Substitutions in a minibinder directed at an AbiEii/AbiGii family protein

The target was a nucleotidyl transferase AbiEii/AbiGii toxin family protein from Xanthomonadaceae.

Target sequence: MLALTPEQHALLKLPDPFGFLPKLAAEIRRDLPREVSHLNDQQLLAEVQRSYDHAAFELKLTRLPTLVKWVKFDVVSGGKLRQEPAVDLAIRNAPNPNLAAEDMLASAIAQSYWED

Starting minibinder sequence: SSKEKREEIYKTASIKFDKFAKKLEEKGFLPFTDEEKEAILKAVVDRVANDYNNASPEEIETLLIGFIGKAKKIKEAIDKYLNQ

Backbone model:
């Protein structure tokens, strides 16, 4: 049997999206209903899926708590978090993508508080 | 060397610190003490030096914003607890 690549190992560790992503979408609707009020449930789940797939497979995030925080903020931002070039480069270039993603989330939260 | 790299990171972060701390003060947040400022700058230097490859001044600024935001939240939580 051929050895798994690091990316194949990461994919095997990811949660089952059929059970997990609908629960995450429901949590976003429950906790942040006004922020996603323009999306019906099907559209919300689709945005959650897009955000999760980008984070897990393109940014290589592997820690579930980090992925959950990322998806929540990215979906609420309308996808702007994942589209920001400085955020993208910082995570892609970092030795620890999960830590870099947490740093970028902390910055995004702080900046939203400033609203400058 | 590692020391020289950390000094560059510190200088970059220190230049920007007063700008962002002042924005918080303008919104009613009590000023950071000198000790709090140095703790924030040390945390930024440690994070950048250990966990990033050749971070740009813009990346250092982004990290600094996040660390200031977290420090603000911690300080507010401690103040609220002590005043209950």
């Amino acid at each position: 049997m051929l050895a798994l690549t690091p990316e194949q190992h990461a994919l095997l560790k990811l949660p089952d999206p059929f059970g997990f992503l609908p629960k995450l979408a429901a949590e976003i609707r429950r906790d942040l209903p006004r922020e996603v009020s323009h999306l019906n449930d099907q559209q919300l789940l689709a945005e959650v899926q897009r955000s999760y797939d980008h984070a897990a497979f393109e940014l290589k995030l592997t820690r579930l708590p980090t992925l959950v925080k990322w998806v929540k903020f990215d979906v609420v931002s309308g996808g702007k978090l994942r589209q920001e070039p400085a955020v993208d480069l910082a995570i892609r270039n970092a030795p620890n993508p999960n830590l870099a993603a947490e740093d970028m989330l902390a910055s995004a939260i702080a900046q939203s508080y400033w609203e400058d | 060397s590692s020391k020289e790299k950390r000094e560059e990171i510190y200088k970059t972060a220190s230049i920007k610190f007063d700008k962002f701390a002042k924005k918080l003060e303008e919104k009613g947040f009590l000023p950071f003490t000198d000790e709090e400022k140095e703790a924030i700058l040390k945390a930024v230097v440690d994070r950048v030096a250990n966990d990033y490859n050749n971070a740009s001044p813009e990346e250092i600024e982004t990290l600094l914003i996040g660390f200031i935001g977290k420090a603000k939240k911690i300080k507010e939580a401690i103040d609220k607890y002590l005043n209950q």

All structures and outcomes below come from computed predictions of the interface, not from measurements.

Step 1. Tyr52Trp, in a binder loop, sharply lowered predicted affinity relative to the starting design, which served as the first reference. The tyrosine had rested against target Ala100 and hydrogen-bonded to target Asp103. With tryptophan, the binder could not be placed reliably, so a poor fit of the larger ring could only be inferred. The starting design remained the reference.

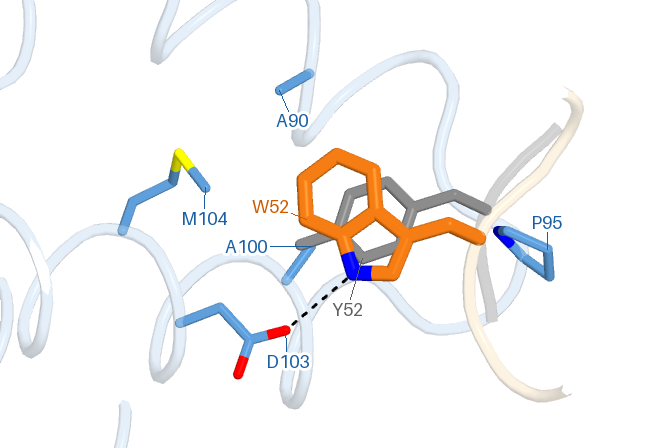
Tyr52Trp, with the old side chain in gray, the new one in orange, and target Ala90, Pro95, Ala100, Asp103 and Met104 in blue. In every panel, a dashed line is a polar contact in that particular model; some don't hold up in repeat predictions, and the text doesn't count them.

Step 2. Lys72Gln, in binder helix 3, raised predicted affinity by a large margin. Lysine had only grazed target Tyr113, whereas glutamine formed a hydrogen bond with target Trp114, and binder Phe29 gained contact with target Tyr113. A neutral amide probably suited this aromatic patch better than a long, charged side chain. The variant became the reference.

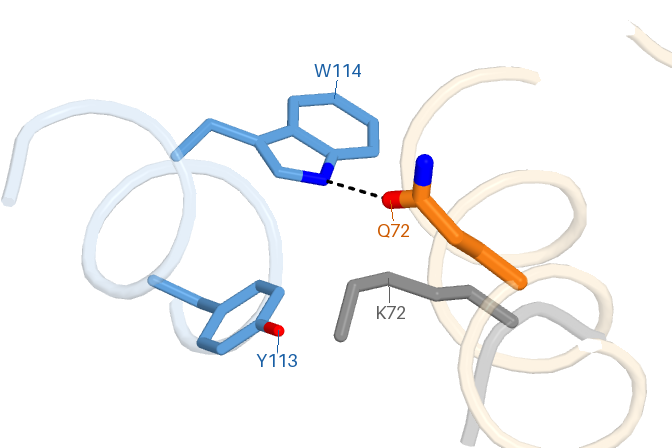
Lys72Gln beside target Tyr113 and Trp114.

Step 3. Arg47Thr, in binder helix 2, was predicted to be very harmful. Arginine had lain along target Leu99 and formed a salt bridge with target Asp103. The variant had no dependable binding geometry, plausibly because threonine has neither the reach nor the positive charge for those interactions. Arg47 was kept.

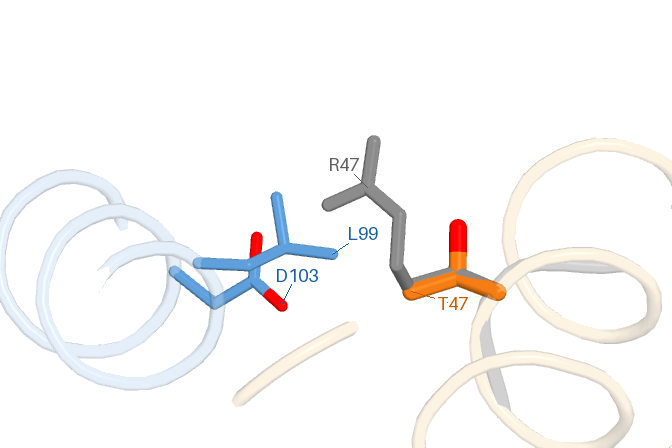
Arg47Thr superimposed on the reference pose, with target Leu99 and Asp103.

Step 4. Asn53Ser, in a binder loop, left predicted affinity essentially unchanged. Asparagine had sat against target Pro95, and the shorter serine scarcely reached it. That contact therefore seemed to contribute little. The reference retained Asn53.

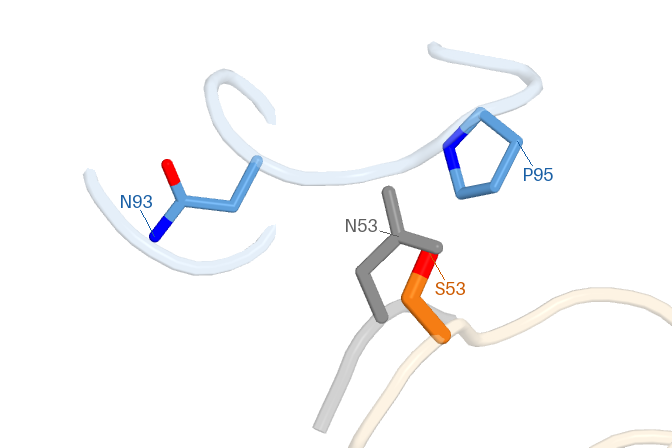
Asn53Ser near target Asn93 and Pro95.

Step 5. Phe29Glu, in the loop after binder helix 1, was expected to hurt binding. The phenyl ring had leaned on target Tyr113 and Trp114, while glutamate kept only a marginal contact with the tryptophan. A carboxylate, which favors water, was probably a poor replacement for a ring against these aromatic side chains. The substitution was dropped.

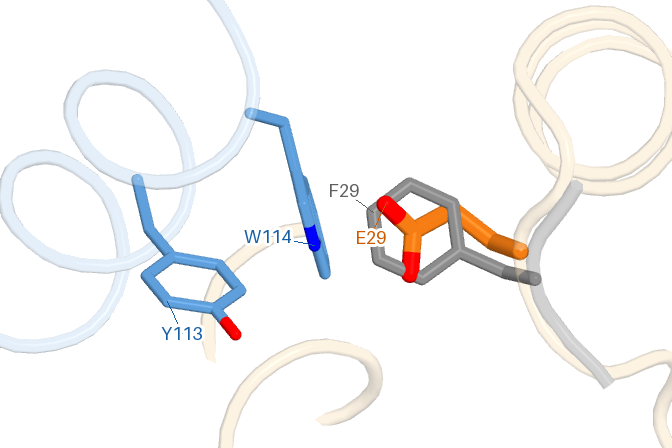
Phe29Glu with target Tyr113 and Trp114.

Step 6. Thr62Ser, in binder helix 3, probably lowered predicted affinity. Both residues contacted target Met104 and made a backbone hydrogen bond to target Ser107, so the contacts did not explain a difference. Losing the threonine methyl group may have cost some nonpolar surface. The reference was unchanged.

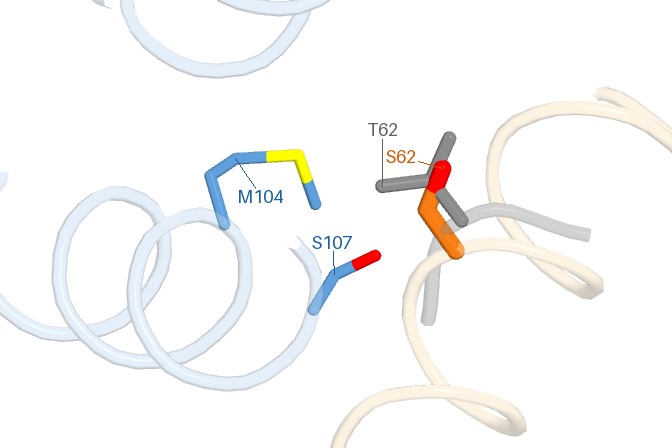
Thr62Ser alongside target Met104 and Ser107.

Step 7. Asn53Tyr was predicted to be harmless but brought no clear benefit. The tyrosine preserved the binder loop's contact with target Pro95 and also reached target Asn93. Together with the serine variant, this suggested a tolerant position where more or less contact mattered little. Asn53 was again kept.

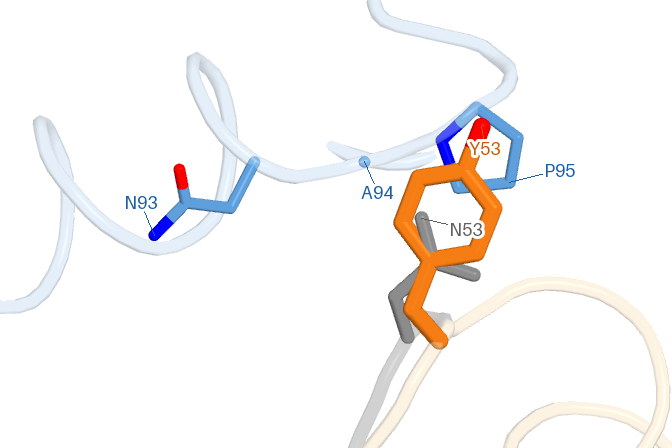
Asn53Tyr near target Asn93, Ala94 and Pro95.

Step 8. Tyr52Trp, now made in the reference carrying Gln72, again caused a large fall in predicted affinity. This time the contacts could be read: tryptophan kept the contact with target Ala100 and a hydrogen bond to target Asp103, and also touched target Ala90 and Met104. These contacts did not account for the loss, although the bulky indole may have fitted only with strain. Tyr52 stayed in the binder.

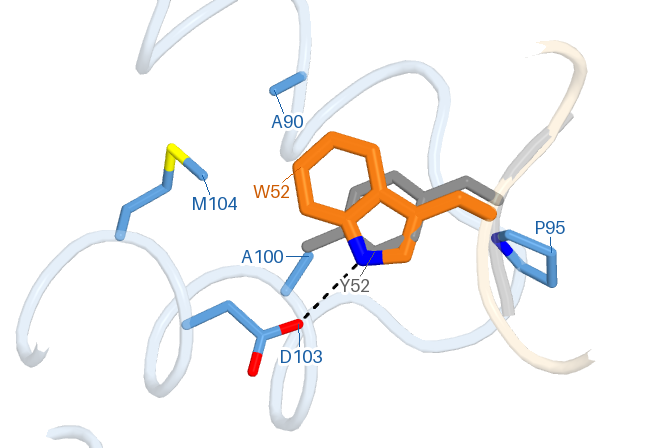
Tyr52Trp among target Ala90, Pro95, Ala100, Asp103 and Met104.

Step 9. With Arg47Asn, in binder helix 2, predicted affinity fell steeply. No reliable complex was obtained to show what replaced the arginine's contacts with target Leu99 and Asp103. Asparagine, like threonine, is polar but short and neutral, which suggested that length, charge or both were needed here. The variant was set aside.

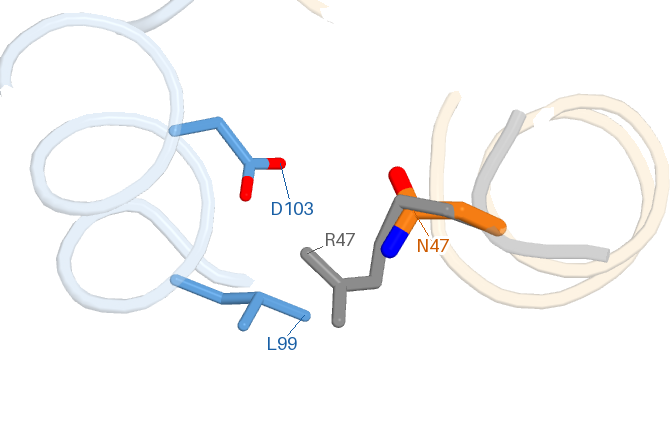
Arg47Asn overlaid on the reference pose, beside target Leu99 and Asp103.

Step 10. Lys70Tyr, in binder helix 3, was expected to hurt binding badly. Lysine had lain against target Ala106, whereas tyrosine found no persistent partner on the target. The rigid ring may have been unable to follow the path of the flexible lysine, although so modest a lost contact hardly explained the size of the effect. Lys70 was retained.

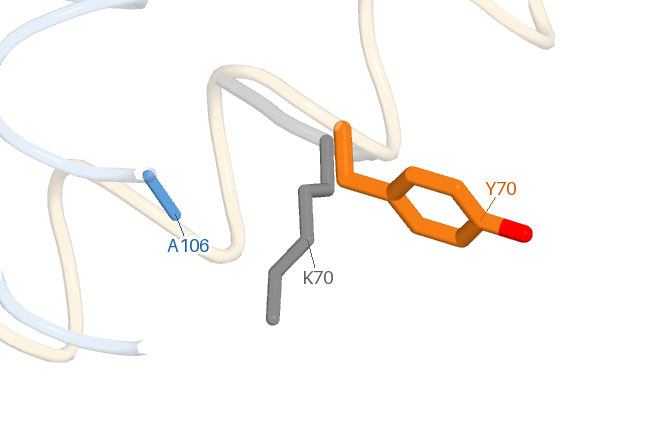
Lys70Tyr with target Ala106.

Step 11. Leu63Gln, also in binder helix 3, was predicted to be highly harmful. Leucine had been seated against target Asp103, the partner of binder Arg47 and Tyr52, and the variant's placement on the target was uncertain. The leucine may have shielded those polar interactions from water in a way that glutamine could not. The reference kept Leu63.

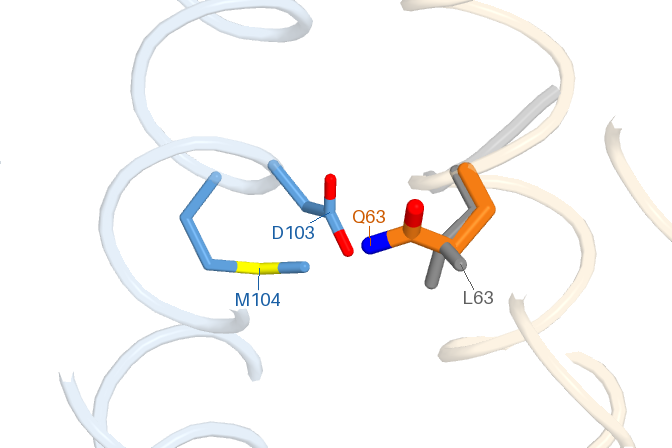
Leu63Gln superimposed on the reference pose, with target Asp103 and Met104.

Step 12. Ile65Gln, in the same binder helix, greatly reduced predicted affinity. Isoleucine had fitted against Ser107, Gln111 and Trp114, which lie along one face of a target helix. The glutamine variant yielded no trustworthy binding mode. A branched, nonpolar side chain apparently suited that face, even though some of its residues are polar. The substitution was not carried forward.

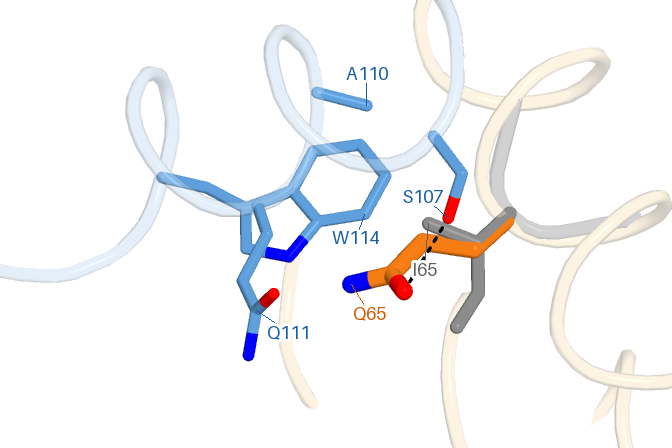
Ile65Gln facing target Ser107, Ala110, Gln111 and Trp114.

Step 13. Thr62Leu, in binder helix 3, was predicted to be helpful. Leucine preserved the contact with target Met104 and the backbone hydrogen bond to target Ser107, while adding packing against target Ala86 and Ser107. Binder Glu59 also gained a hydrogen bond to the backbone of target Ala90. The larger nonpolar side chain seemed to fill space that threonine had left open, consistent with the probable loss on shortening it to serine. This variant became the reference.

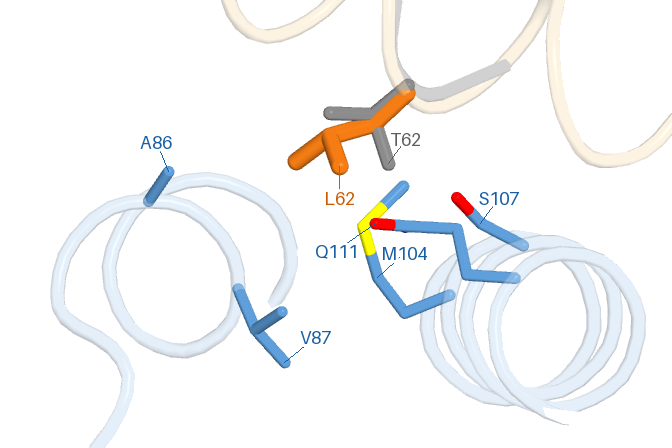
Thr62Leu among target Ala86, Val87, Met104, Ser107 and Gln111.

Step 14. Leu62Gln, at the same binder position, lowered predicted affinity markedly. Glutamine still touched target Met104, kept the backbone hydrogen bond to target Ser107 and added a side-chain hydrogen bond to that serine, but it lost the packing against target Ala86 and Ser107. The new polar interaction apparently did not repay the lost packing and the cost of removing an amide from water. Leu62 was kept.

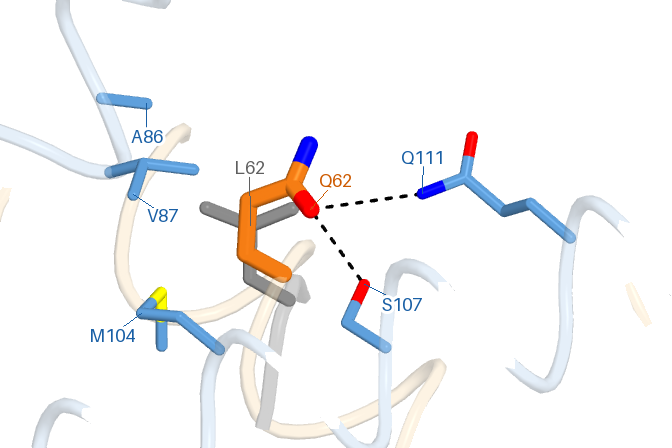
Leu62Gln with target Ala86, Val87, Met104, Ser107 and Gln111.

Step 15. Tyr52Phe, in the binder loop, was expected to hurt binding severely. It removed only the hydroxyl group through which tyrosine had bonded to target Asp103, yet the complex could no longer be modelled with confidence. Since tryptophan had also fared poorly despite bonding to that aspartate, the position seemed to need both a hydrogen-bond donor and the shape of tyrosine. The reference was unchanged.

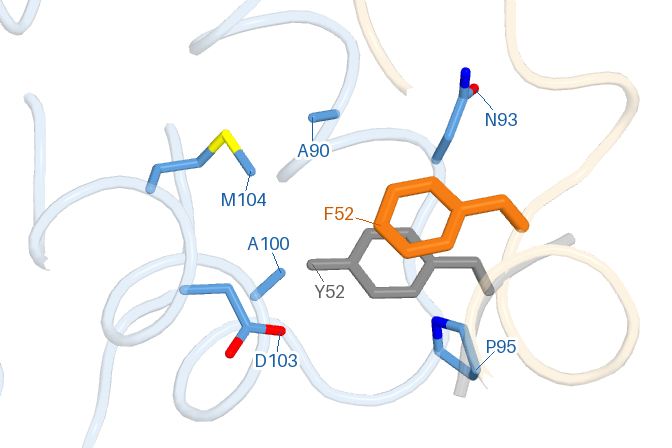
Tyr52Phe near target Ala90, Asn93, Pro95, Ala100, Asp103 and Met104.

Step 16. With Phe20Ile, in binder helix 1, predicted affinity rose. Both side chains contacted target Trp114, and binder Leu62 lost its packing against target Ser107, so the contacts offered no clear reason for the gain. The smaller isoleucine may have fitted more comfortably between the binder's helices and the target tryptophan. The variant was adopted as the reference.

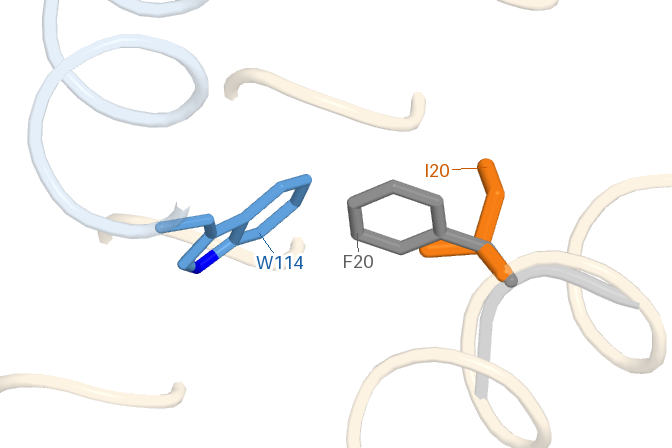
Phe20Ile beside target Trp114.

Step 17. Gly66Asn, in binder helix 3, was predicted to be strongly harmful. Glycine had only brushed target Ala106 and Ser107. Asparagine pressed against both and hydrogen-bonded to target Asp103, while binder Asn53 gained a hydrogen bond to the backbone of target Asn93. The added contacts did not explain the loss, but a side chain here may have crowded the closely approaching helices. Gly66 was retained.

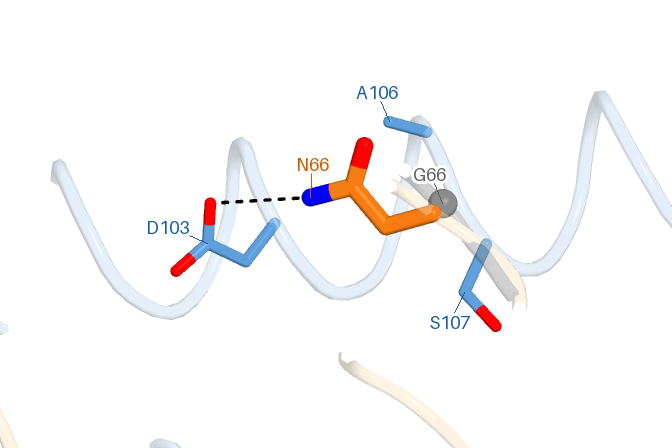
Gly66Asn facing target Asp103, Ala106 and Ser107.

The best design of the series was the reference from step 16, which carried Phe20Ile, Thr62Leu and Lys72Gln. Its interface was modelled with confidence, and its predicted affinity was far above that of the starting design.

Final minibinder sequence: SSKEKREEIYKTASIKFDKIAKKLEEKGFLPFTDEEKEAILKAVVDRVANDYNNASPEEIELLLIGFIGKAQKIKEAIDKYLNQ

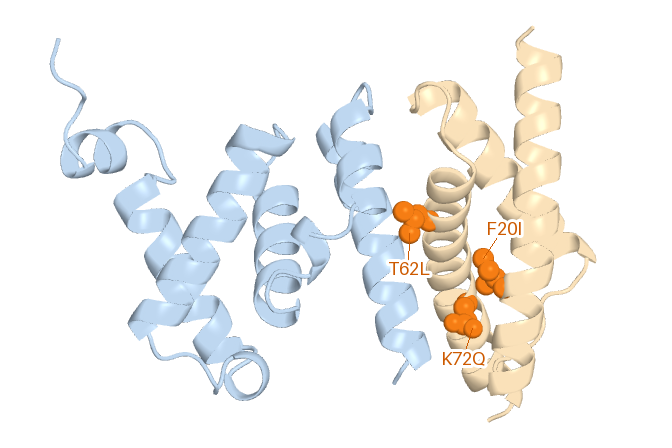
The whole final complex, with the target in pale blue, the binder in pale orange and the side chains that differ from the start as orange spheres.

The predictions favored a binder that followed the target helix from Leu99 to Trp114. Around target Asp103, they preferred the long, positively charged Arg47, the hydroxyl-bearing ring of Tyr52 and the nonpolar Leu63 of the binder. Along the middle of the helix, they favored binder Leu62 against target Ala86 and Met104, binder Ile65 against target Ser107, Gln111 and Trp114, and the small Gly66 and flexible Lys70 of the binder near target Ala106. At the far end, target Trp114 was best served by nonpolar binder Ile20 and Phe29 together with a hydrogen bond from the neutral Gln72. Binder Leu24 and Ile68 also lined that tryptophan but were not varied.

The predictions disfavored short, neutral residues at binder position 47, other aromatic rings at 52, glutamine at 62, 63 or 65, glutamate at 29, asparagine at 66 and tyrosine at 70. Position 53 accepted both a smaller and a larger side chain. Extra contacts alone were a poor guide, since binder Trp52, Gln62 and Asn66 each added an interaction while predicted affinity fell sharply.